Student: The target is a bacterial four helix bundle protein.

Target sequence: MGYYKDLLAFKKGYELAMEIFSISKRFPAEEKYSLIDQIRRSSRSVCTNLVEAYRRRRYKDYFISKLNDCETENAETQVWLDFSNDCKYITQEEYNHLSSKNDEVGKLIWYMINNPQKFS

Starting binder: MTRRDFEAVFRELRRELADEPLDPEDEAALRELERIAREPEHSEASAIRFAALLLRLARNHGLARRVLRILRRFRRRFRRARARRARR

Backbone model:
Amino acid sequence: MGYYKDLLAFKKGYELAMEIFSISKRFPAEEKYSLIDQIRRSSRSVCTNLVEAYRRRRYKDYFISKLNDCETENAETQVWLDFSNDCKYITQEEYNHLSSKNDEVGKLIWYMINNPQKFS
Amino acid sequence: MTRRDFEAVFRELRRELADEPLDPEDEAALRELERIAREPEHSEASAIRFAALLLRLARNHGLARRVLRILRRFRRRFRRARARRARR
């Protein structure tokens, strides 16, 4: 079944997406189709793009292309975390925690981009 | 972000798209981005809408990384200015 479930980047990305899902439940209702939708979409897209990259990893150009998409969605998640903090929907402590986890995911994606042979 | 920051980001995106074919949806997004950028004040809601439109348009044209880099620069400027005004 899913060897991608053993991929550290996926495990950390999935954990982060679930934390964002949980914390965004308390964001104001007016953000439902705005900030809530945006941060959930981007954090989940990291996970789905990792699965797509992993399933086709024997095709190096495709693998790198999907990992670049992951990197972009990871960076977008940070933009939405910044807004969440600036709007005071999360505390500074929560912001620092989530940003640290997001940075960790970003570093794992970077490692995969720069070491594709380790995943083929 | 200040009004000047919004206008600067919009001008940068406009420049990057100068030679790109734009469909009607993209043209509408650019008009909305311009409208928001020209507002005298920006609520949190309008800033979020601006960022969402900007990033969606940038993704459609392969510019997401560049736009994200620009937004990160503005965030660093904002934090430094805020630190200088803070009195402790």

Every structure and binding outcome here is computed, and none is measured.

In the binder's third helix, I48 rests against the target's L35 and F83. Is the I48F mutant expected to keep, gain or lose binding?

Tutor: It is likely to lose a great deal. F48 also reaches the target's S34 and W80, but the binder's E44 and A52 lose their contacts. The ring may be too bulky to fit without disturbing its neighbors.

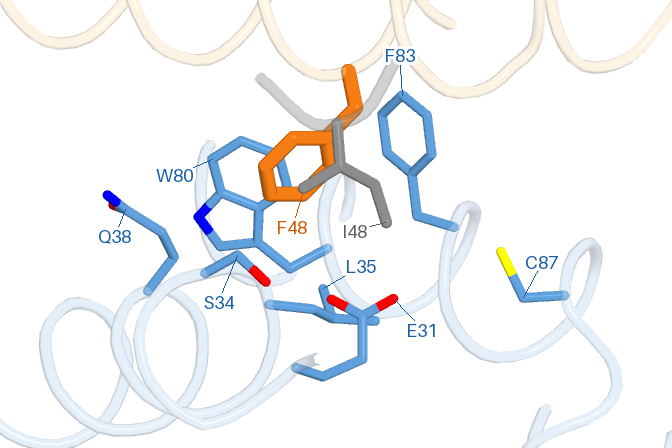
I48F near the target's S34, L35, W80 and F83, with the old side chain gray, the new one orange and target residues blue. In every panel, a dashed line is a polar contact in that particular model; the text goes by what most predictions agree on, which may be fewer bonds.

Student: R75, in the binder's fourth helix, forms a salt bridge with the target's D82 and a hydrogen bond to its Y95. What happens to binding with R75Y?

Tutor: It probably deteriorates sharply, and no reliable bound arrangement emerges. Tyrosine removes the charge and adds a rigid ring, but the contacts cannot tell us which matters.

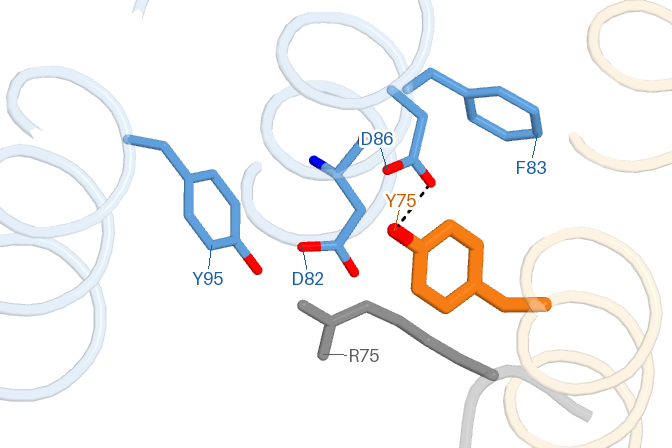
R75Y with the target's D82, F83, D86 and Y95.

Student: The binder's R59, in helix three, pairs with the target's E76 while lying near its positive R41. Say whether R59Y raises predicted binding.

Tutor: It doesn't; it lowers it greatly, leaving the binder's placement uncertain. Tyrosine cannot form the salt bridge, which may be worth more than any relief from repulsion by R41.

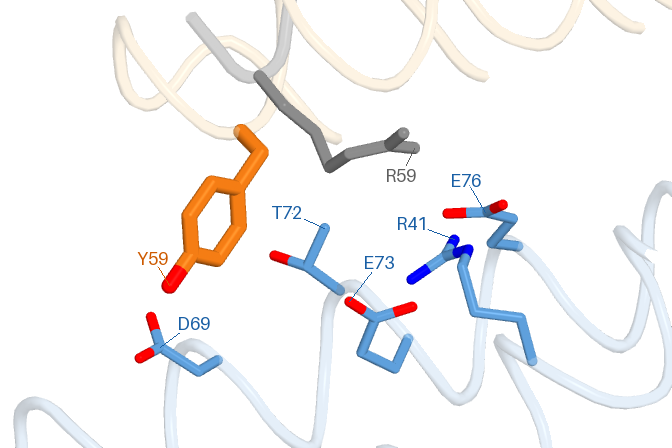
R59Y with the target's R41, E73 and E76.

Student: Is R59D, at that same position between the target's R41 and E76, expected to keep, gain or lose binding?

Tutor: It is likely to lose heavily, again without a trustworthy complex. Aspartate might suit R41, but it is short and would repel the target's E73 and E76, which seem to matter more.

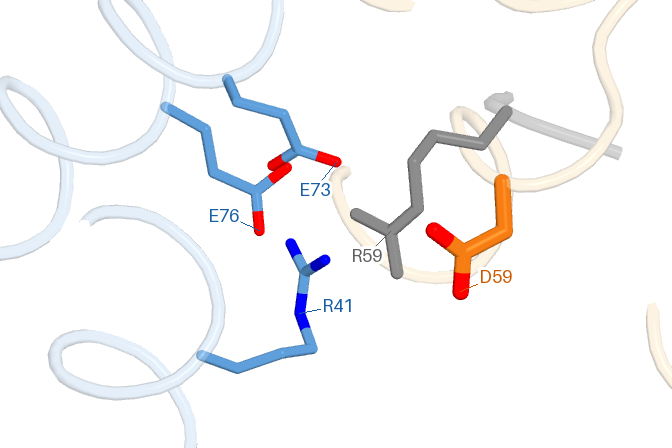
R59D laid onto the earlier design's pose, with the target's R41, E73 and E76.

Student: The binder's A51, in helix three, lies against the target's W80 and F83. What happens with A51P?

Tutor: Binding probably deteriorates badly, and the binder finds no convincing position. Proline lacks the backbone hydrogen that a helix needs, so it plausibly distorts the stretch facing these rings.

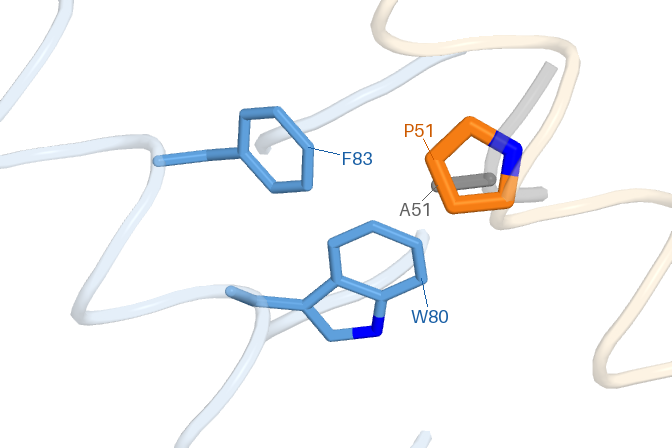
A51P with the target's W80 and F83.

Student: Earlier in that helix, the binder's E44 touches the target's C87. Say whether E44N raises predicted binding.

Tutor: It does, and this mutant becomes the running best. N44 still touches C87, so the contacts don't explain the gain. Shedding a negative charge near an acidic part of the target may help.

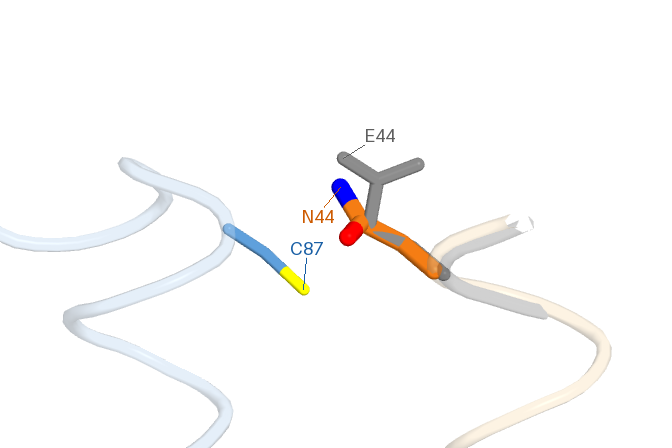
E44N beside the target's C87.

Student: The binder's A64, in helix four, only grazes the target's T72. Is adding A64M expected to keep, gain or lose binding?

Tutor: Likely to keep it, so the running best stands. M64 settles against T72 and the binder's L71 meets the target's V79, while the binder's A52 leaves the target's Q38. These gains and losses may cancel.

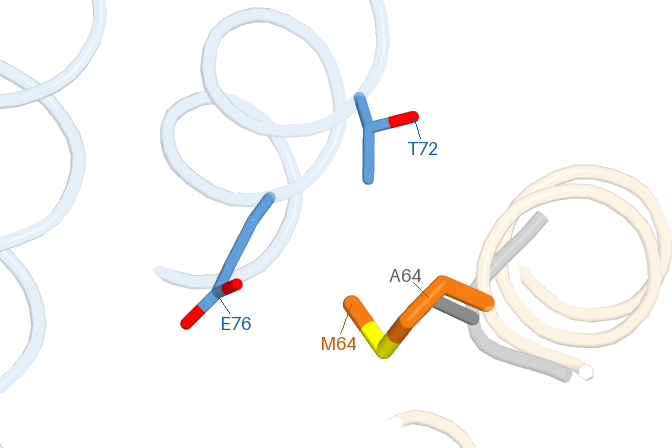
A64M with the target's T72 and E76.

Student: With N44 in place, the binder's I48 still contacts the target's L35 and F83. What happens with I48F now?

Tutor: Binding probably falls far below the running best. The binder shifts, and F48 lies against the target's W80 and F83, away from L35. New contacts form with the target's D69 and V79, but the binder's N44, A51 and A52 each lose a partner. The ring seems to dislodge helix three.

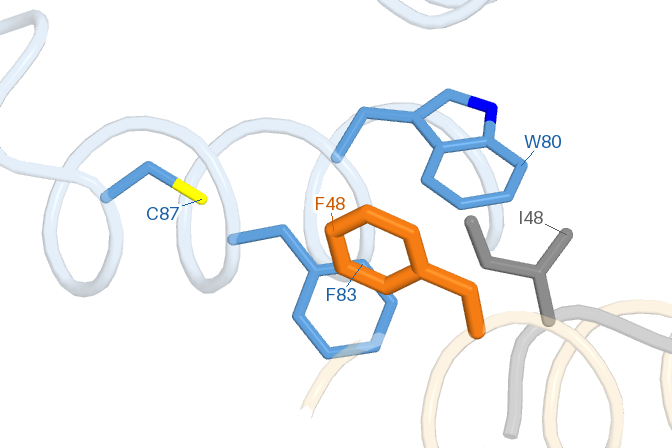
I48F with the old binder laid onto the new pose, showing the target's W80, F83 and C87.

Student: Back at the binder's R59, bridged to the target's E76, say whether R59K raises predicted binding.

Tutor: It doesn't; binding is flat, and arginine stays. K59 pairs with the target's E73 as well as E76, and remains near its R41. Given the tyrosine and aspartate results, a long, positive side chain appears to be what counts.

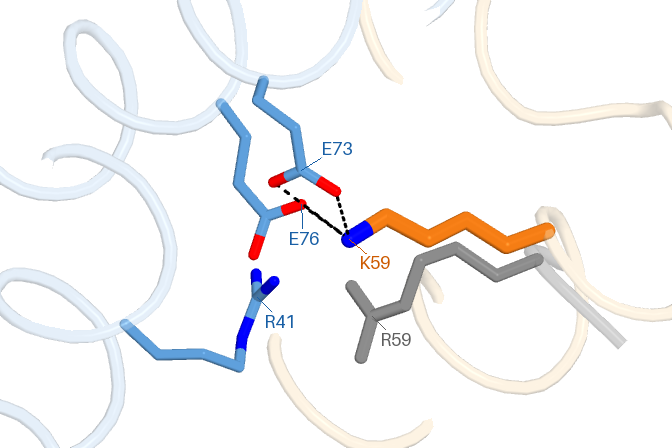
R59K with the target's R41, E73 and E76.

Student: The binder's A51 touches the target's W80 and F83, and its R75 now forms salt bridges with the target's D82 and D86. Is the mutant with A51V and R75D expected to keep, gain or lose binding?

Tutor: Likely to gain, and both changes join N44 in the running best. V51 touches the same rings, perhaps more snugly. D75 gives up the salt bridges and sits near the like charge of D82, and the binder's L55 leaves W80. Neither change can be credited alone, but those salt bridges appear dispensable here.

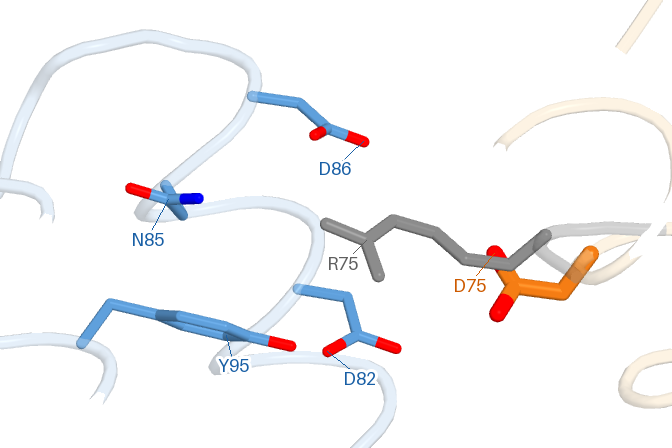
R75D with the target's D82, N85, D86 and Y95.

Student: In this running best, I48 meets the target's L35 and F83, and R59 pairs with its E76. What happens with I48F and R59K together?

Tutor: Binding probably deteriorates, so neither is kept. K59 again adds the target's E73. F48 spreads onto the target's S34, Q38 and W80, while the binder's A52 loses Q38 and W80. The earlier single changes make phenylalanine the likelier cause.

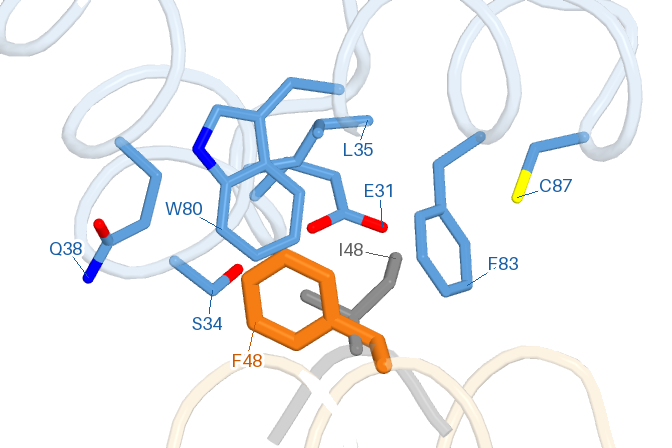
I48F with the target's S34, L35, Q38, W80 and F83.

Student: Say whether I48F alone, replacing that same contact with the target's L35 and F83, raises predicted binding over the running best.

Tutor: It doesn't; it lowers it severely. F48 makes the same wide contacts, but the binder moves and its A52 comes off the target's Q38. Touching more residues seems a poor substitute for fitting the space.

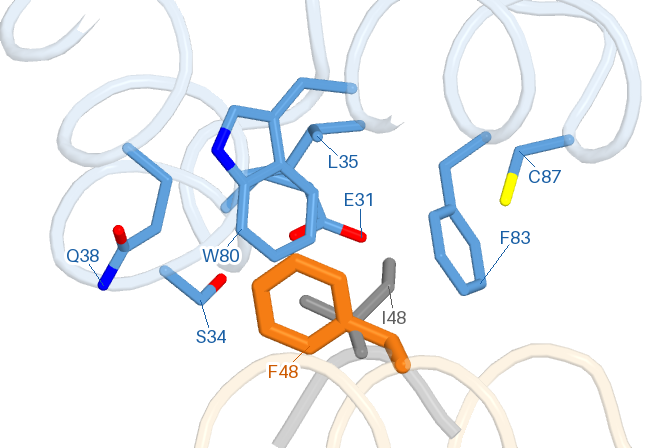
I48F among the target's S34, L35, Q38, W80 and F83.

Student: The binder's A52, in helix three, sits against the target's Q38 and W80. Is A52E expected to keep, gain or lose binding?

Tutor: Likely to lose it. E52 retains Q38 but not W80. A longer, polar side chain probably fits poorly where alanine lets the helix come close.

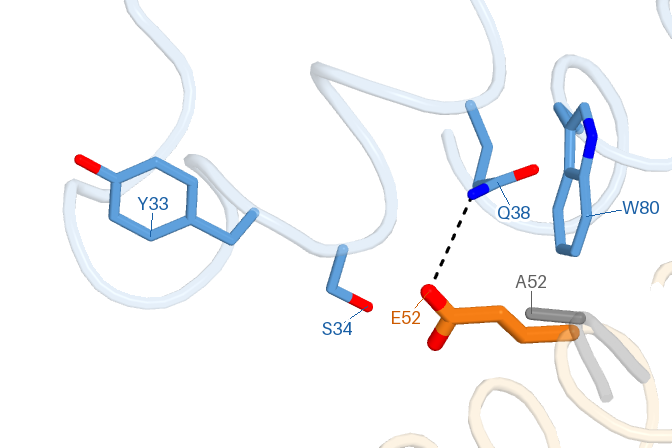
A52E with the target's Y33, S34, Q38 and W80.

Student: Besides A52, against the target's Q38 and W80, the binder has R79 in helix four, with no lasting target contact. What happens with A52Q and R79F?

Tutor: Binding probably deteriorates greatly. Q52 keeps only Q38, and F79 lies against the target's D82. Glutamine may be too long, like glutamate, and an acidic neighbor offers little to a phenyl ring, but their effects can't be separated.

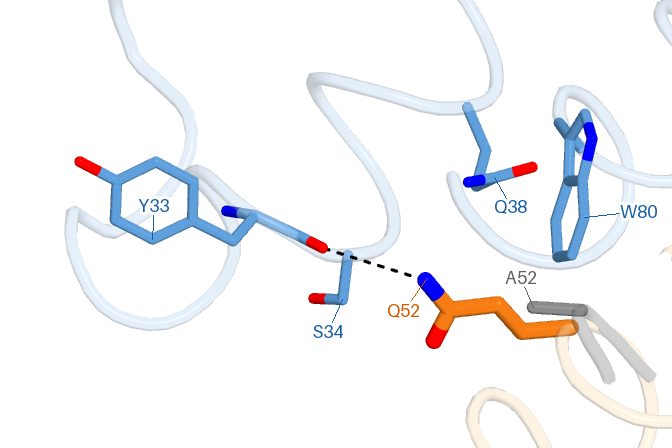
A52Q with the target's Y33, S34, Q38 and W80.

Student: The binder's A83, late in helix four, has no consistent partner on the target. Say whether A83E raises predicted binding.

Tutor: It doesn't; binding is level, and the change is not kept. E83 finds no partner either, presumably because it lies outside the interface.

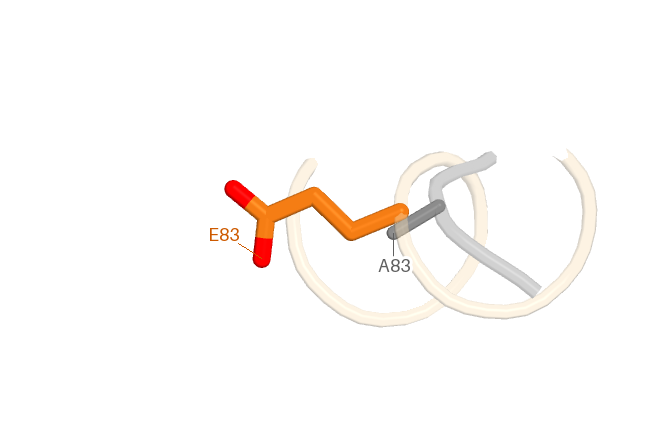
A83E, with no target residue close enough to be drawn.

Student: The binder's L55, in helix three, touches the target's E76, and its L68, in helix four, covers the target's T72, A75 and E76. Is the mutant with L55K and L68R expected to keep, gain or lose binding?

Tutor: Likely to lose much of it, with no dependable complex. Positive charges might seem to suit E76, but the leucines probably supply nonpolar contact that charged groups replace poorly. Either change, or both, could be responsible.

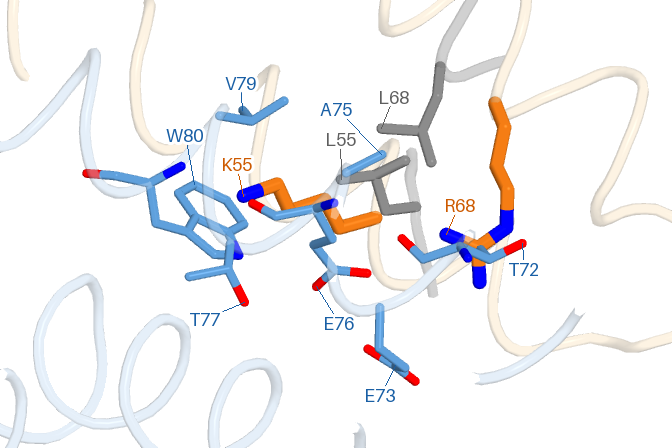
L55K and L68R laid onto the earlier design's pose, with the target's T72, A75, E76 and W80.

Student: The binder's I48 contacts the target's L35 and F83, and its V51 contacts the target's W80 and F83. What happens with I48V and V51P?

Tutor: Binding probably drops steeply, and how the chains meet is left unresolved. Proline alone was enough to do this at 51, so we learn little about valine at 48.

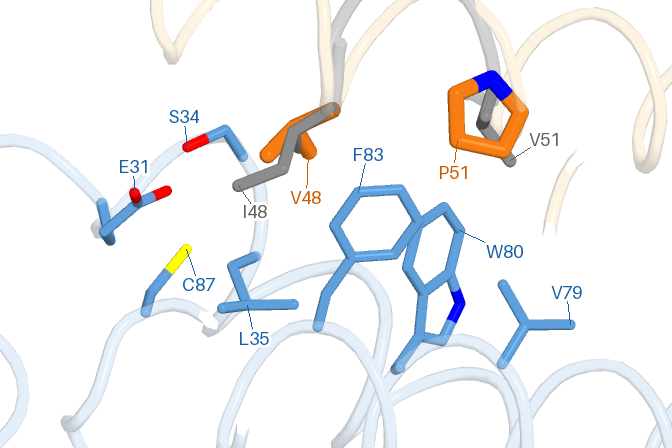
I48V and V51P with the target's L35, V79, W80 and F83.

Student: Say whether I48L, at that same spot against the target's L35 and F83, raises predicted binding.

Tutor: It doesn't; it lowers it by a wide margin. L48 keeps both partners and adds the target's W80, and the binder's N44 gains a hydrogen bond to the backbone of the target's D86. The contacts don't explain the loss. Leucine matches isoleucine in size, so the position of the branch may matter.

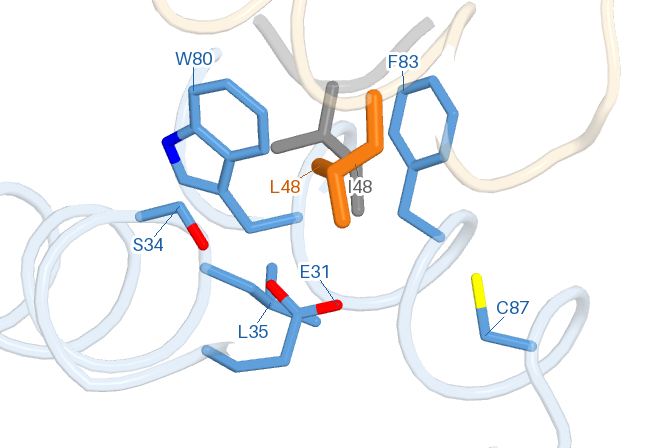
I48L with the target's L35, W80 and F83.

Student: Is V51M, where the binder's valine meets the target's W80 and F83, expected to keep, gain or lose binding?

Tutor: Likely to keep it, and valine stays. M51 touches the same rings, suggesting that this position accepts nonpolar side chains of different shapes.

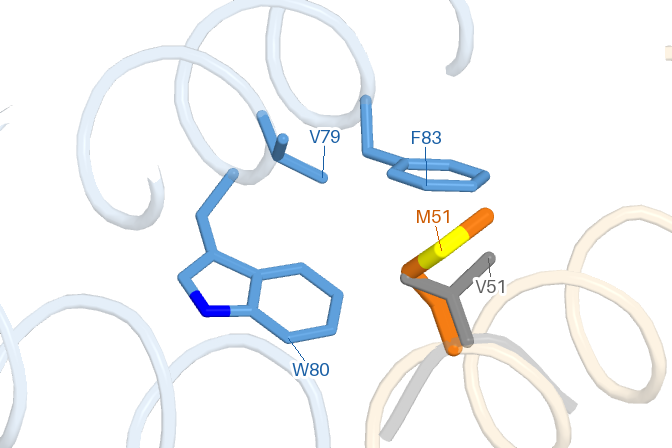
V51M with the target's V79, W80 and F83.

Student: Which design is best overall?

Tutor: The one carrying E44N, A51V and R75D. It is predicted to bind far better than the starting binder, and its interface is modelled with confidence.

Final binder: MTRRDFEAVFRELRRELADEPLDPEDEAALRELERIAREPEHSNASAIRFVALLLRLARNHGLARRVLRILRRFDRRFRRARARRARR

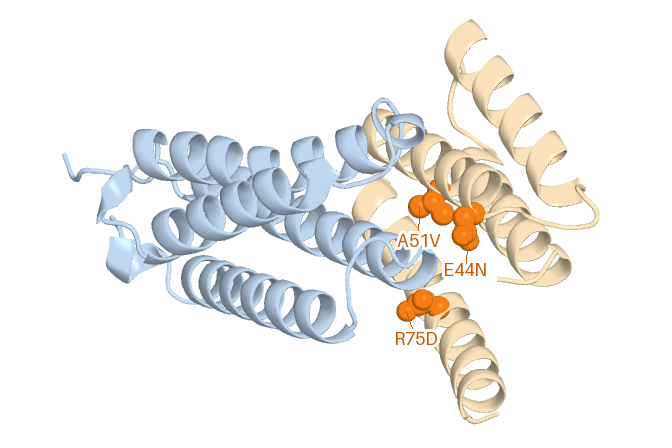
The whole final complex, with the target pale blue, the binder pale orange and the side chains that differ from the start as orange spheres.

Student: What does this target want from a binder?

Tutor: The predictions favor an unbroken third helix laid across the target's L35, W80 and F83. On the binder, that means alanine at 47, isoleucine at 48, a nonpolar residue such as valine or methionine at 51, and a small one at 52. Asparagine is preferred to glutamate at 44, beside the target's C87.

Around the target's E76, they favor arginine or lysine at binder position 59 and keeping the leucines at 55 and 68, though those were only changed together. The binder's R65 pairs with the target's E71, but its importance is untested. Aspartate at binder position 75 is supported only alongside V51.

They argue against phenylalanine or leucine at 48, proline at 51, long polar side chains at 52, tyrosine or aspartate at 59, and tyrosine at 75. Extra contacts alone do not bring better predicted binding, and the close fit of helix three appears to matter more.